# Nanobody variants against a Bacteroidota thioredoxin domain-containing protein

Target, a thioredoxin domain-containing protein from Bacteroidota: MSLKESLGKVTIVDFWASWCGPCRRENPNVVALYKELHSKGLNIIGVSLDEDANKWKEAIAKDKLTWNQVSNLKGWQEPIAAQYKVDAIPATFILDASGKVVARDLRGAELRAKIIELLAK

Starting nanobody (VHH): QWQLVESGGGLVQAGGSLRLSCTASGFTSRIPSNGWYRQTAGNEREWVAFIDEEGDTSYADSVKGRFTISRDNAKNTVYLQMNSLKPEDTAVYYCAAAGLRNGRLRAYWGQGTPVTVSS

A model of the two together, with the target as the first chain:
Amino acid sequence: MSLKESLGKVTIVDFWASWCGPCRRENPNVVALYKELHSKGLNIIGVSLDEDANKWKEAIAKDKLTWNQVSNLKGWQEPIAAQYKVDAIPATFILDASGKVVARDLRGAELRAKIIELLAK
Amino acid sequence: QWQLVESGGGLVQAGGSLRLSCTASGFTSRIPSNGWYRQTAGNEREWVAFIDEEGDTSYADSVKGRFTISRDNAKNTVYLQMNSLKPEDTAVYYCAAAGLRNGRLRAYWGQGTPVTVSS
């Protein structure tokens, strides 16, 4: 699945891992955001820095991360993370409909507000 | 500043064993996860073994059953016991730790310790 095929009106690219405590703590907020705004044009792509497929899939199920999930299972050597120059997680990138990065590393209320703003355009 | 120091690499004959150590210093809290990676000449660094905060372990298929990762939290040290070594295991071995900084986990890397397995 290409990035272009996964774009919504607004797209979040969310870098995380099953072993990342801060990522797991943020996941419920991302789930709530997706539930609220997916029908309004929000897509999310999860990019995992996991190494073990089973731990990755278990975390997806437990945290209810129902959006598209990708990983090359290379840990910190994940090529997509290298492409986005991600050296710390969680990391979020907000893309417009053309796939251009328009914001990064917003969390909580700031993230929600920015997504609503972009969806209203 | 977080620092990771590897030791225990060297030359060993096929079928032999080595134990690598990685000691972390400069940390103010527990390290939530640790891993070993290795790199052969002309190739990308590849994941070898991983241990999480709860002590659960995972291994690359190429080393499963031969390598064991373990951790001594009191010493801030992670080990890689390498048994039944093969020439294909020849590489520079790197320790990685995920450290908490500004609410996010960041990778920290050691300098690498060379391992040569002769036939």

The site comprised target Trp19, Cys20 and Pro22 and the loops around Glu51, Trp76 and Ile89. The binder met it with CDR2, CDR3 and several framework residues. Numbering is sequential along each chain and follows no antibody scheme. All structures and outcomes were computed, and none was tested experimentally.

## 1. G103W/A107L

In CDR3, Gly103 grazed target Pro22, Pro90 and Arg107, and Ala107 rested on target Trp76. The predicted affinity of G103W/A107L was about level, so the start remained the working design. Trp103 lay against target Pro90 and Arg107, and Leu107 added packing and a backbone hydrogen bond with target Asp87. Contacts lost by binder Ser58 and Trp109 may have offset these gains.

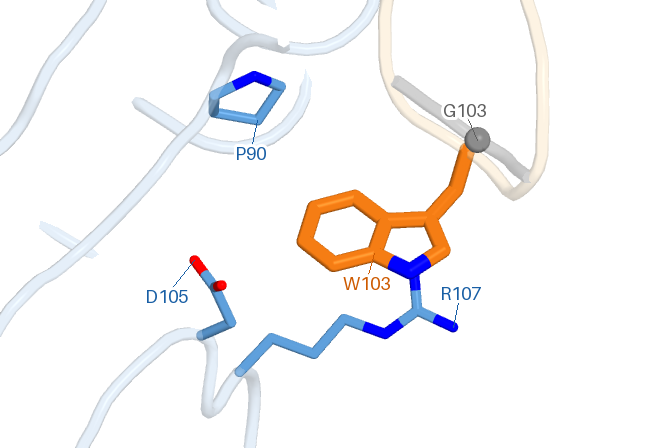
G103W beside target Pro90, Asp105 and Arg107, with the old residue gray, the new one orange and the target blue. Dashes in these pictures mark polar contacts in a single prediction; some don't hold up in repeat predictions, and the text doesn't count them.

## 2. L100V/L105Q

In CDR3, Leu100 brushed target Pro22, while Leu105 covered target Trp19, Cys20 and Pro22 and shared a backbone hydrogen bond with Ile89. L100V/L105Q rendered predicted binding far weaker. Val100 still only brushed the target, and Gln105 kept its contacts except with Trp19. A polar amide probably suited this hydrophobic patch poorly, although the edits were not separated.

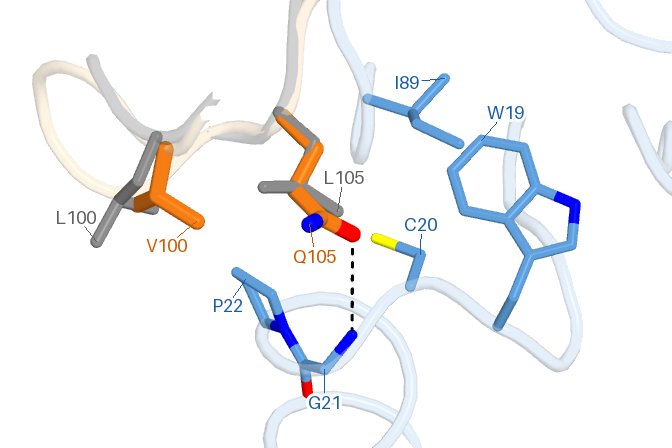
L100V/L105Q with target Trp19, Cys20, Pro22 and Ile89.

## 3. G103N

Binder Gly103 lay at the fringe of target Pro22, Pro90 and Arg107. With G103N swapped in, the mutant was predicted to bind much like the working design. Asn103 only skimmed those residues and target Arg25, apparently too lightly to matter.

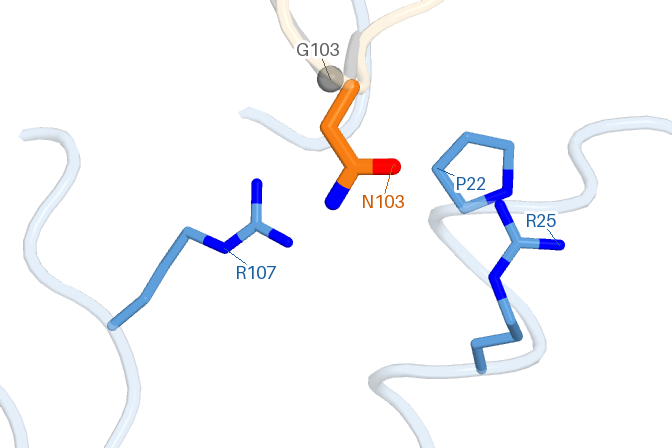
G103N near target Pro22, Arg25 and Arg107.

## 4. A107I

Binder Ala107 touched only target Trp76. The A107I edit increased predicted affinity and was carried forward. Ile107 also reached target Asp87, with packing and a hydrogen bond between backbones, and binder Ala98 met target Trp76. The larger aliphatic side chain probably filled the space better. Leucine had made the same contacts without a gain, but alongside G103W.

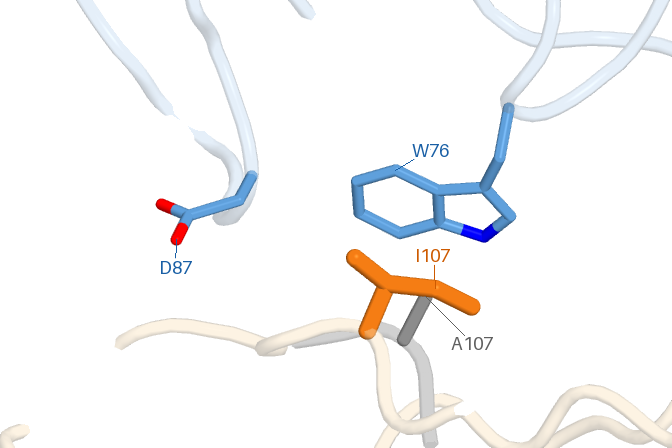
A107I with target Trp76 and Asp87.

## 5. D52W

Binder Asp52, in CDR2, formed a salt bridge with target Lys55. Predicted affinity for D52W was sharply down. Trp52 pressed against target Trp19, Asp52 and Lys55, while binder Ala98 left target Trp76. The bulky indole may have fitted poorly, besides removing a charge pair.

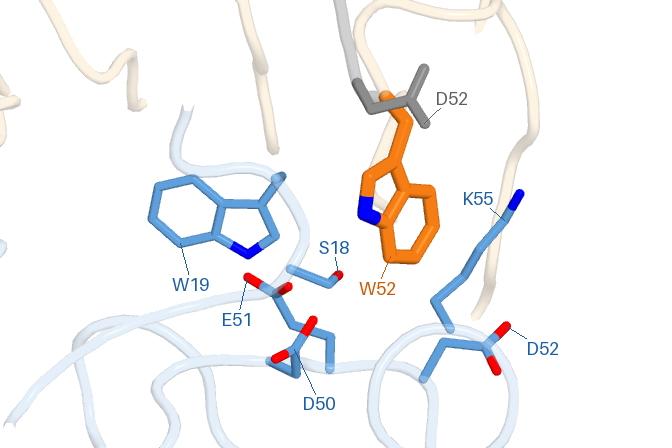
Binder D52W among target Trp19, Glu51, Asp52 and Lys55.

## 6. S33A/G103E

Ser33, in CDR1, scarcely reached target Trp19, and binder Gly103 made only glancing contacts. S33A/G103E rendered the binder more potent in predicted binding, and both edits were kept. Ala33 settled on target Trp19, while Glu103 formed a salt bridge with target Arg25 and hydrogen-bonded through its backbone to target Arg107. Either the nonpolar packing or the complementary charge could have accounted for the gain.

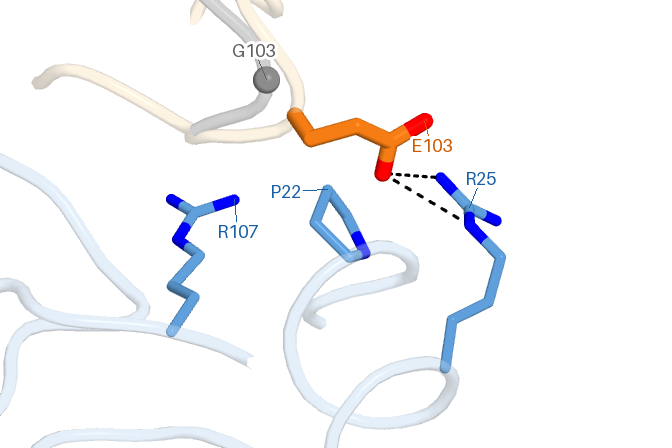
G103E with target Pro22, Arg25 and Arg107.

## 7. L100I

Binder Leu100 now leaned on target Pro22. With L100I swapped in, the mutant ended up a weaker predicted binder. Ile100 retained that contact, so the contacts did not explain the decline.

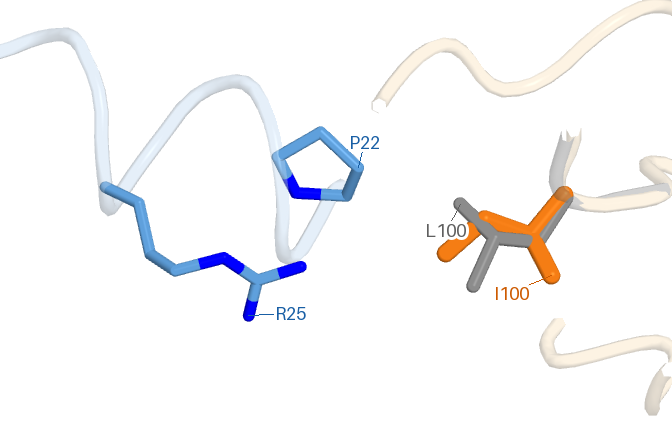
L100I near target Pro22 and Arg25.

## 8. F50P/I107A

Phe50, in CDR2, lay against target Trp19 and Glu51, and binder Ile107 spanned target Trp76 and Asp87. The F50P/I107A edits greatly decreased modelled affinity. Pro50 made no stable target contact, and Ala107 lost both its packing and its hydrogen bond with Asp87. Stripping nonpolar surface from two loops probably loosened both.

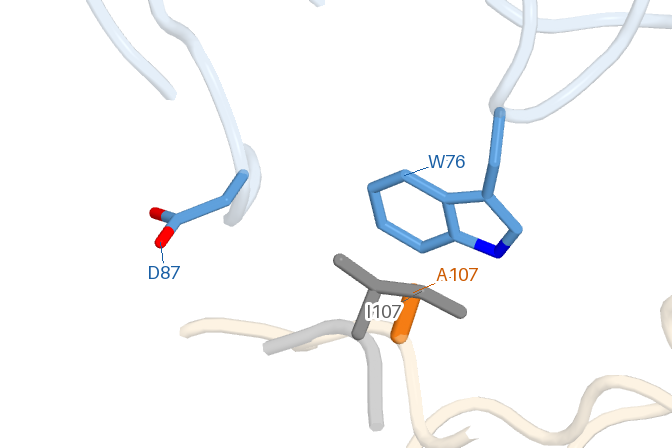
I107A with target Trp76 and Asp87.

## 9. D52Y

In the working design, binder Asp52 now only grazed target Trp19 and Lys55. Predicted affinity for D52Y was essentially flat, and the edit was not kept. Tyr52 packed against both residues and hydrogen-bonded to target Glu51, while binder Trp47 engaged target Leu73 and Lys74. Binder Phe50 lost target Trp19, possibly cancelling the benefit.

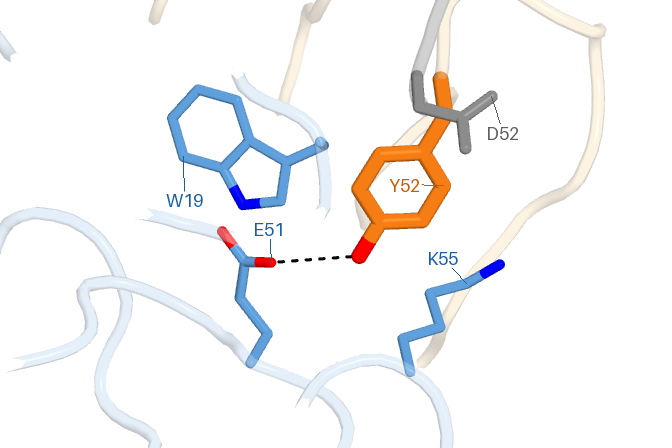
D52Y with target Trp19, Glu51 and Lys55.

## 10. F50P

Binder Phe50 contacted target Trp19 and Glu51. F50P alone rendered computed binding far weaker. Pro50 hardly reached Glu51, and binder Ala33, Tyr37 and Leu100 each lost a target contact. The ring probably helped seat the wider interface, although proline may also have distorted the backbone.

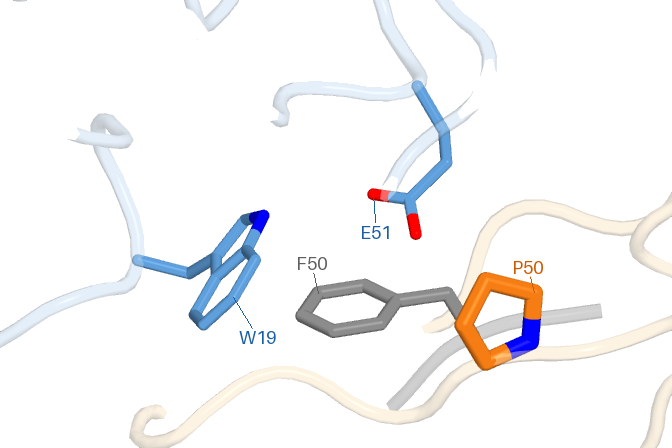
F50P beside target Trp19 and Glu51.

## 11. D52I/L105F

Binder Asp52 skimmed target Trp19 and Lys55, while binder Leu105 covered the Trp19 patch and bonded to target Ile89. With D52I/L105F swapped in, the mutant was predicted to bind far more weakly. The complex could not be modelled reliably, leaving no contacts to interpret and no way to apportion the loss.

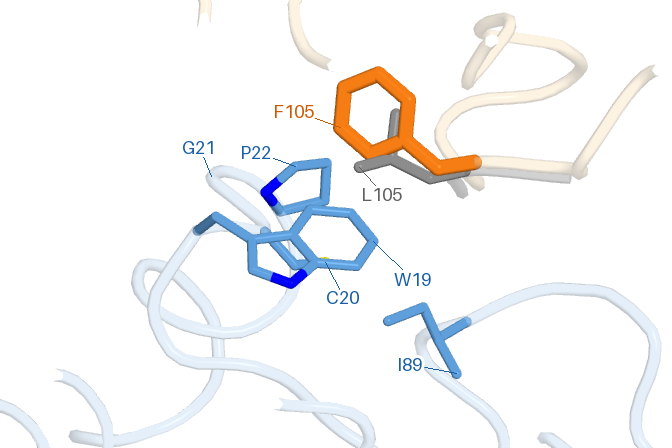
L105F with target Trp19, Cys20, Pro22 and Ile89.

## 12. L100Y/I107Y

Binder Leu100 touched target Pro22, and binder Ile107 held target Trp76 and Asp87. The L100Y/I107Y edits steeply decreased expected affinity. Tyr100 stayed on Pro22, but Tyr107 exchanged Asp87 for target Trp19, and binder Glu103 lost its bonds to target Arg25 and Arg107. One or both rings may have displaced CDR3.

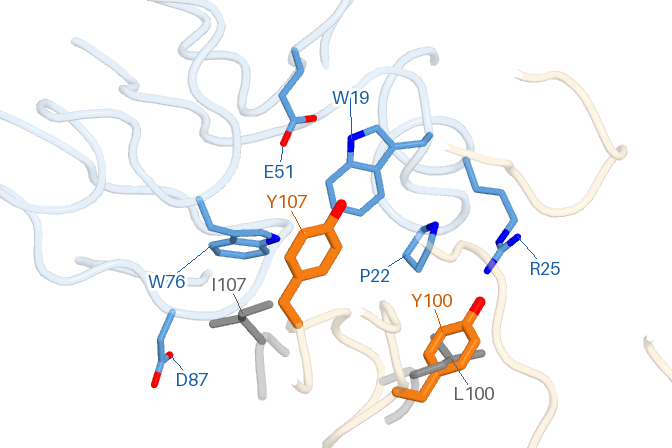
L100Y/I107Y with target Trp19, Pro22, Trp76 and Asp87.

## 13. A33E/D52Y

Binder Ala33 rested on target Trp19, and binder Asp52 lightly touched target Trp19 and Lys55. Predicted affinity for A33E/D52Y was up, and this mutant became the working design. Glu33 kept the Trp19 contact and hydrogen-bonded to target Trp76, despite the nearby negative charge of target Glu51. Binder Tyr52 and Trp47 repeated their contacts from mutant 9. Because D52Y alone had been neutral, the gain probably came from Glu33, by itself or in concert with Tyr52.

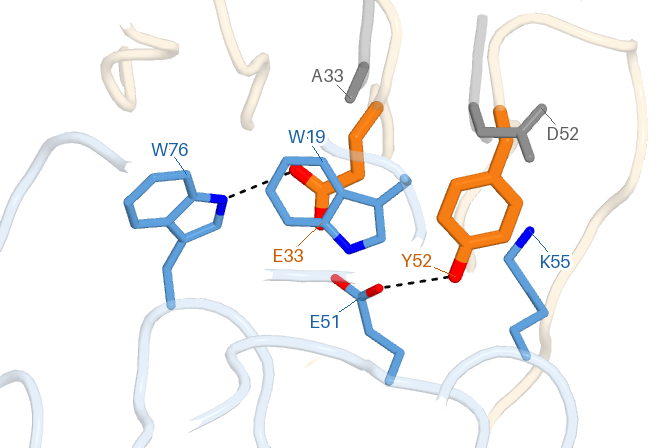
A33E/D52Y among target Trp19, Glu51, Lys55 and Trp76.

## 14. E103D

Binder Glu103 formed a salt bridge with target Arg25. E103D rendered predicted binding neither clearly stronger nor weaker, so glutamate stayed. Asp103 paired with both target Arg25 and Arg107, suggesting that either acid suited this basic patch.

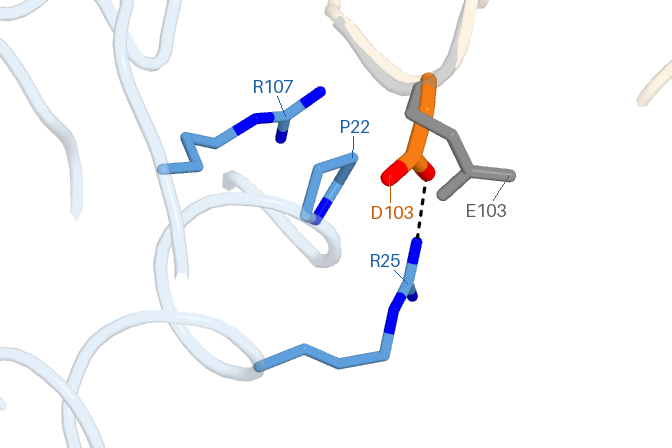
E103D near target Pro22, Arg25 and Arg107.

## 15. I107W

Binder Ile107 packed against target Trp76 and Asp87, sharing a backbone hydrogen bond with the latter. With I107W swapped in, the mutant ended up a far weaker predicted binder. Like tyrosine, Trp107 contacted target Trp19 and Trp76 and gave up Asp87, and the hydrogen bond of binder Glu33 moved from Trp76 to Trp19. A large ring seemed incompatible with the backbone pairing.

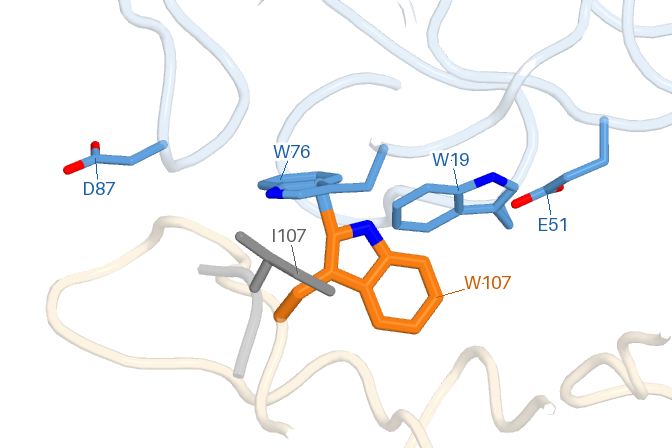
I107W with target Trp19, Glu51, Trp76 and Asp87.

## 16. Y52W/L105M

Binder Tyr52 touched target Trp19 and Lys55 and hydrogen-bonded to Glu51, while binder Leu105 covered target Trp19, Cys20 and Pro22. The Y52W/L105M edits decreased predicted affinity. Met105 preserved all of leucine's contacts, whereas Trp52 packed against Glu51 without the hydrogen bond. That loss, the indole's bulk or methionine's flexibility could have been responsible.

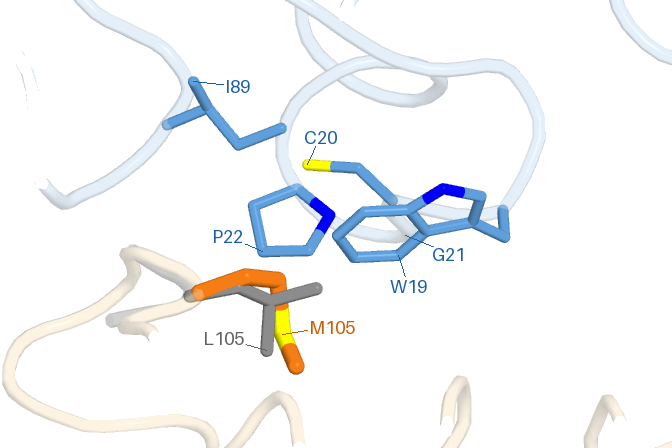
L105M with target Trp19, Cys20, Pro22 and Ile89.

## Final design and target preferences

Mutant 13 was the best overall. It differed from the start by S33E/D52Y/G103E/A107I and was predicted to bind far better, through a confidently modelled interface.

Final sequence: QWQLVESGGGLVQAGGSLRLSCTASGFTSRIPENGWYRQTAGNEREWVAFIYEEGDTSYADSVKGRFTISRDNAKNTVYLQMNSLKPEDTAVYYCAAAGLRNERLRIYWGQGTPVTVSS

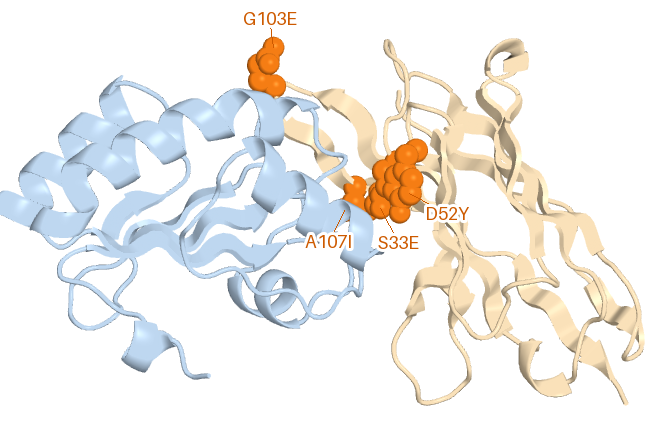
The final complex, with the target pale blue, the binder pale orange and side chains that differ from the start as orange spheres.

In CDR3, the predictions favored aliphatic residues that combined packing with backbone hydrogen bonds: Leu105 over target Trp19, Cys20 and Pro22, bonded to Ile89, and Ile107 on target Trp76, bonded to Asp87. They also favored leucine at binder position 100 and an acid at 103, facing target Arg25. Binder Arg106 supplied a further salt bridge to target Asp87.

Elsewhere, the preferred binder had Phe50 against target Glu51, with Glu33 and Tyr52 together packing on target Trp19 and hydrogen-bonding to Trp76 and Glu51, respectively. Framework Tyr37, Arg45 and Trp47, never varied, held the target loop from Leu73 to Gln77. The predictions disfavored proline at binder position 50, tryptophan at 52, isoleucine at 100 and large aromatics at 107. Every replacement of Leu105 also accompanied weaker predicted binding, though always with a second edit.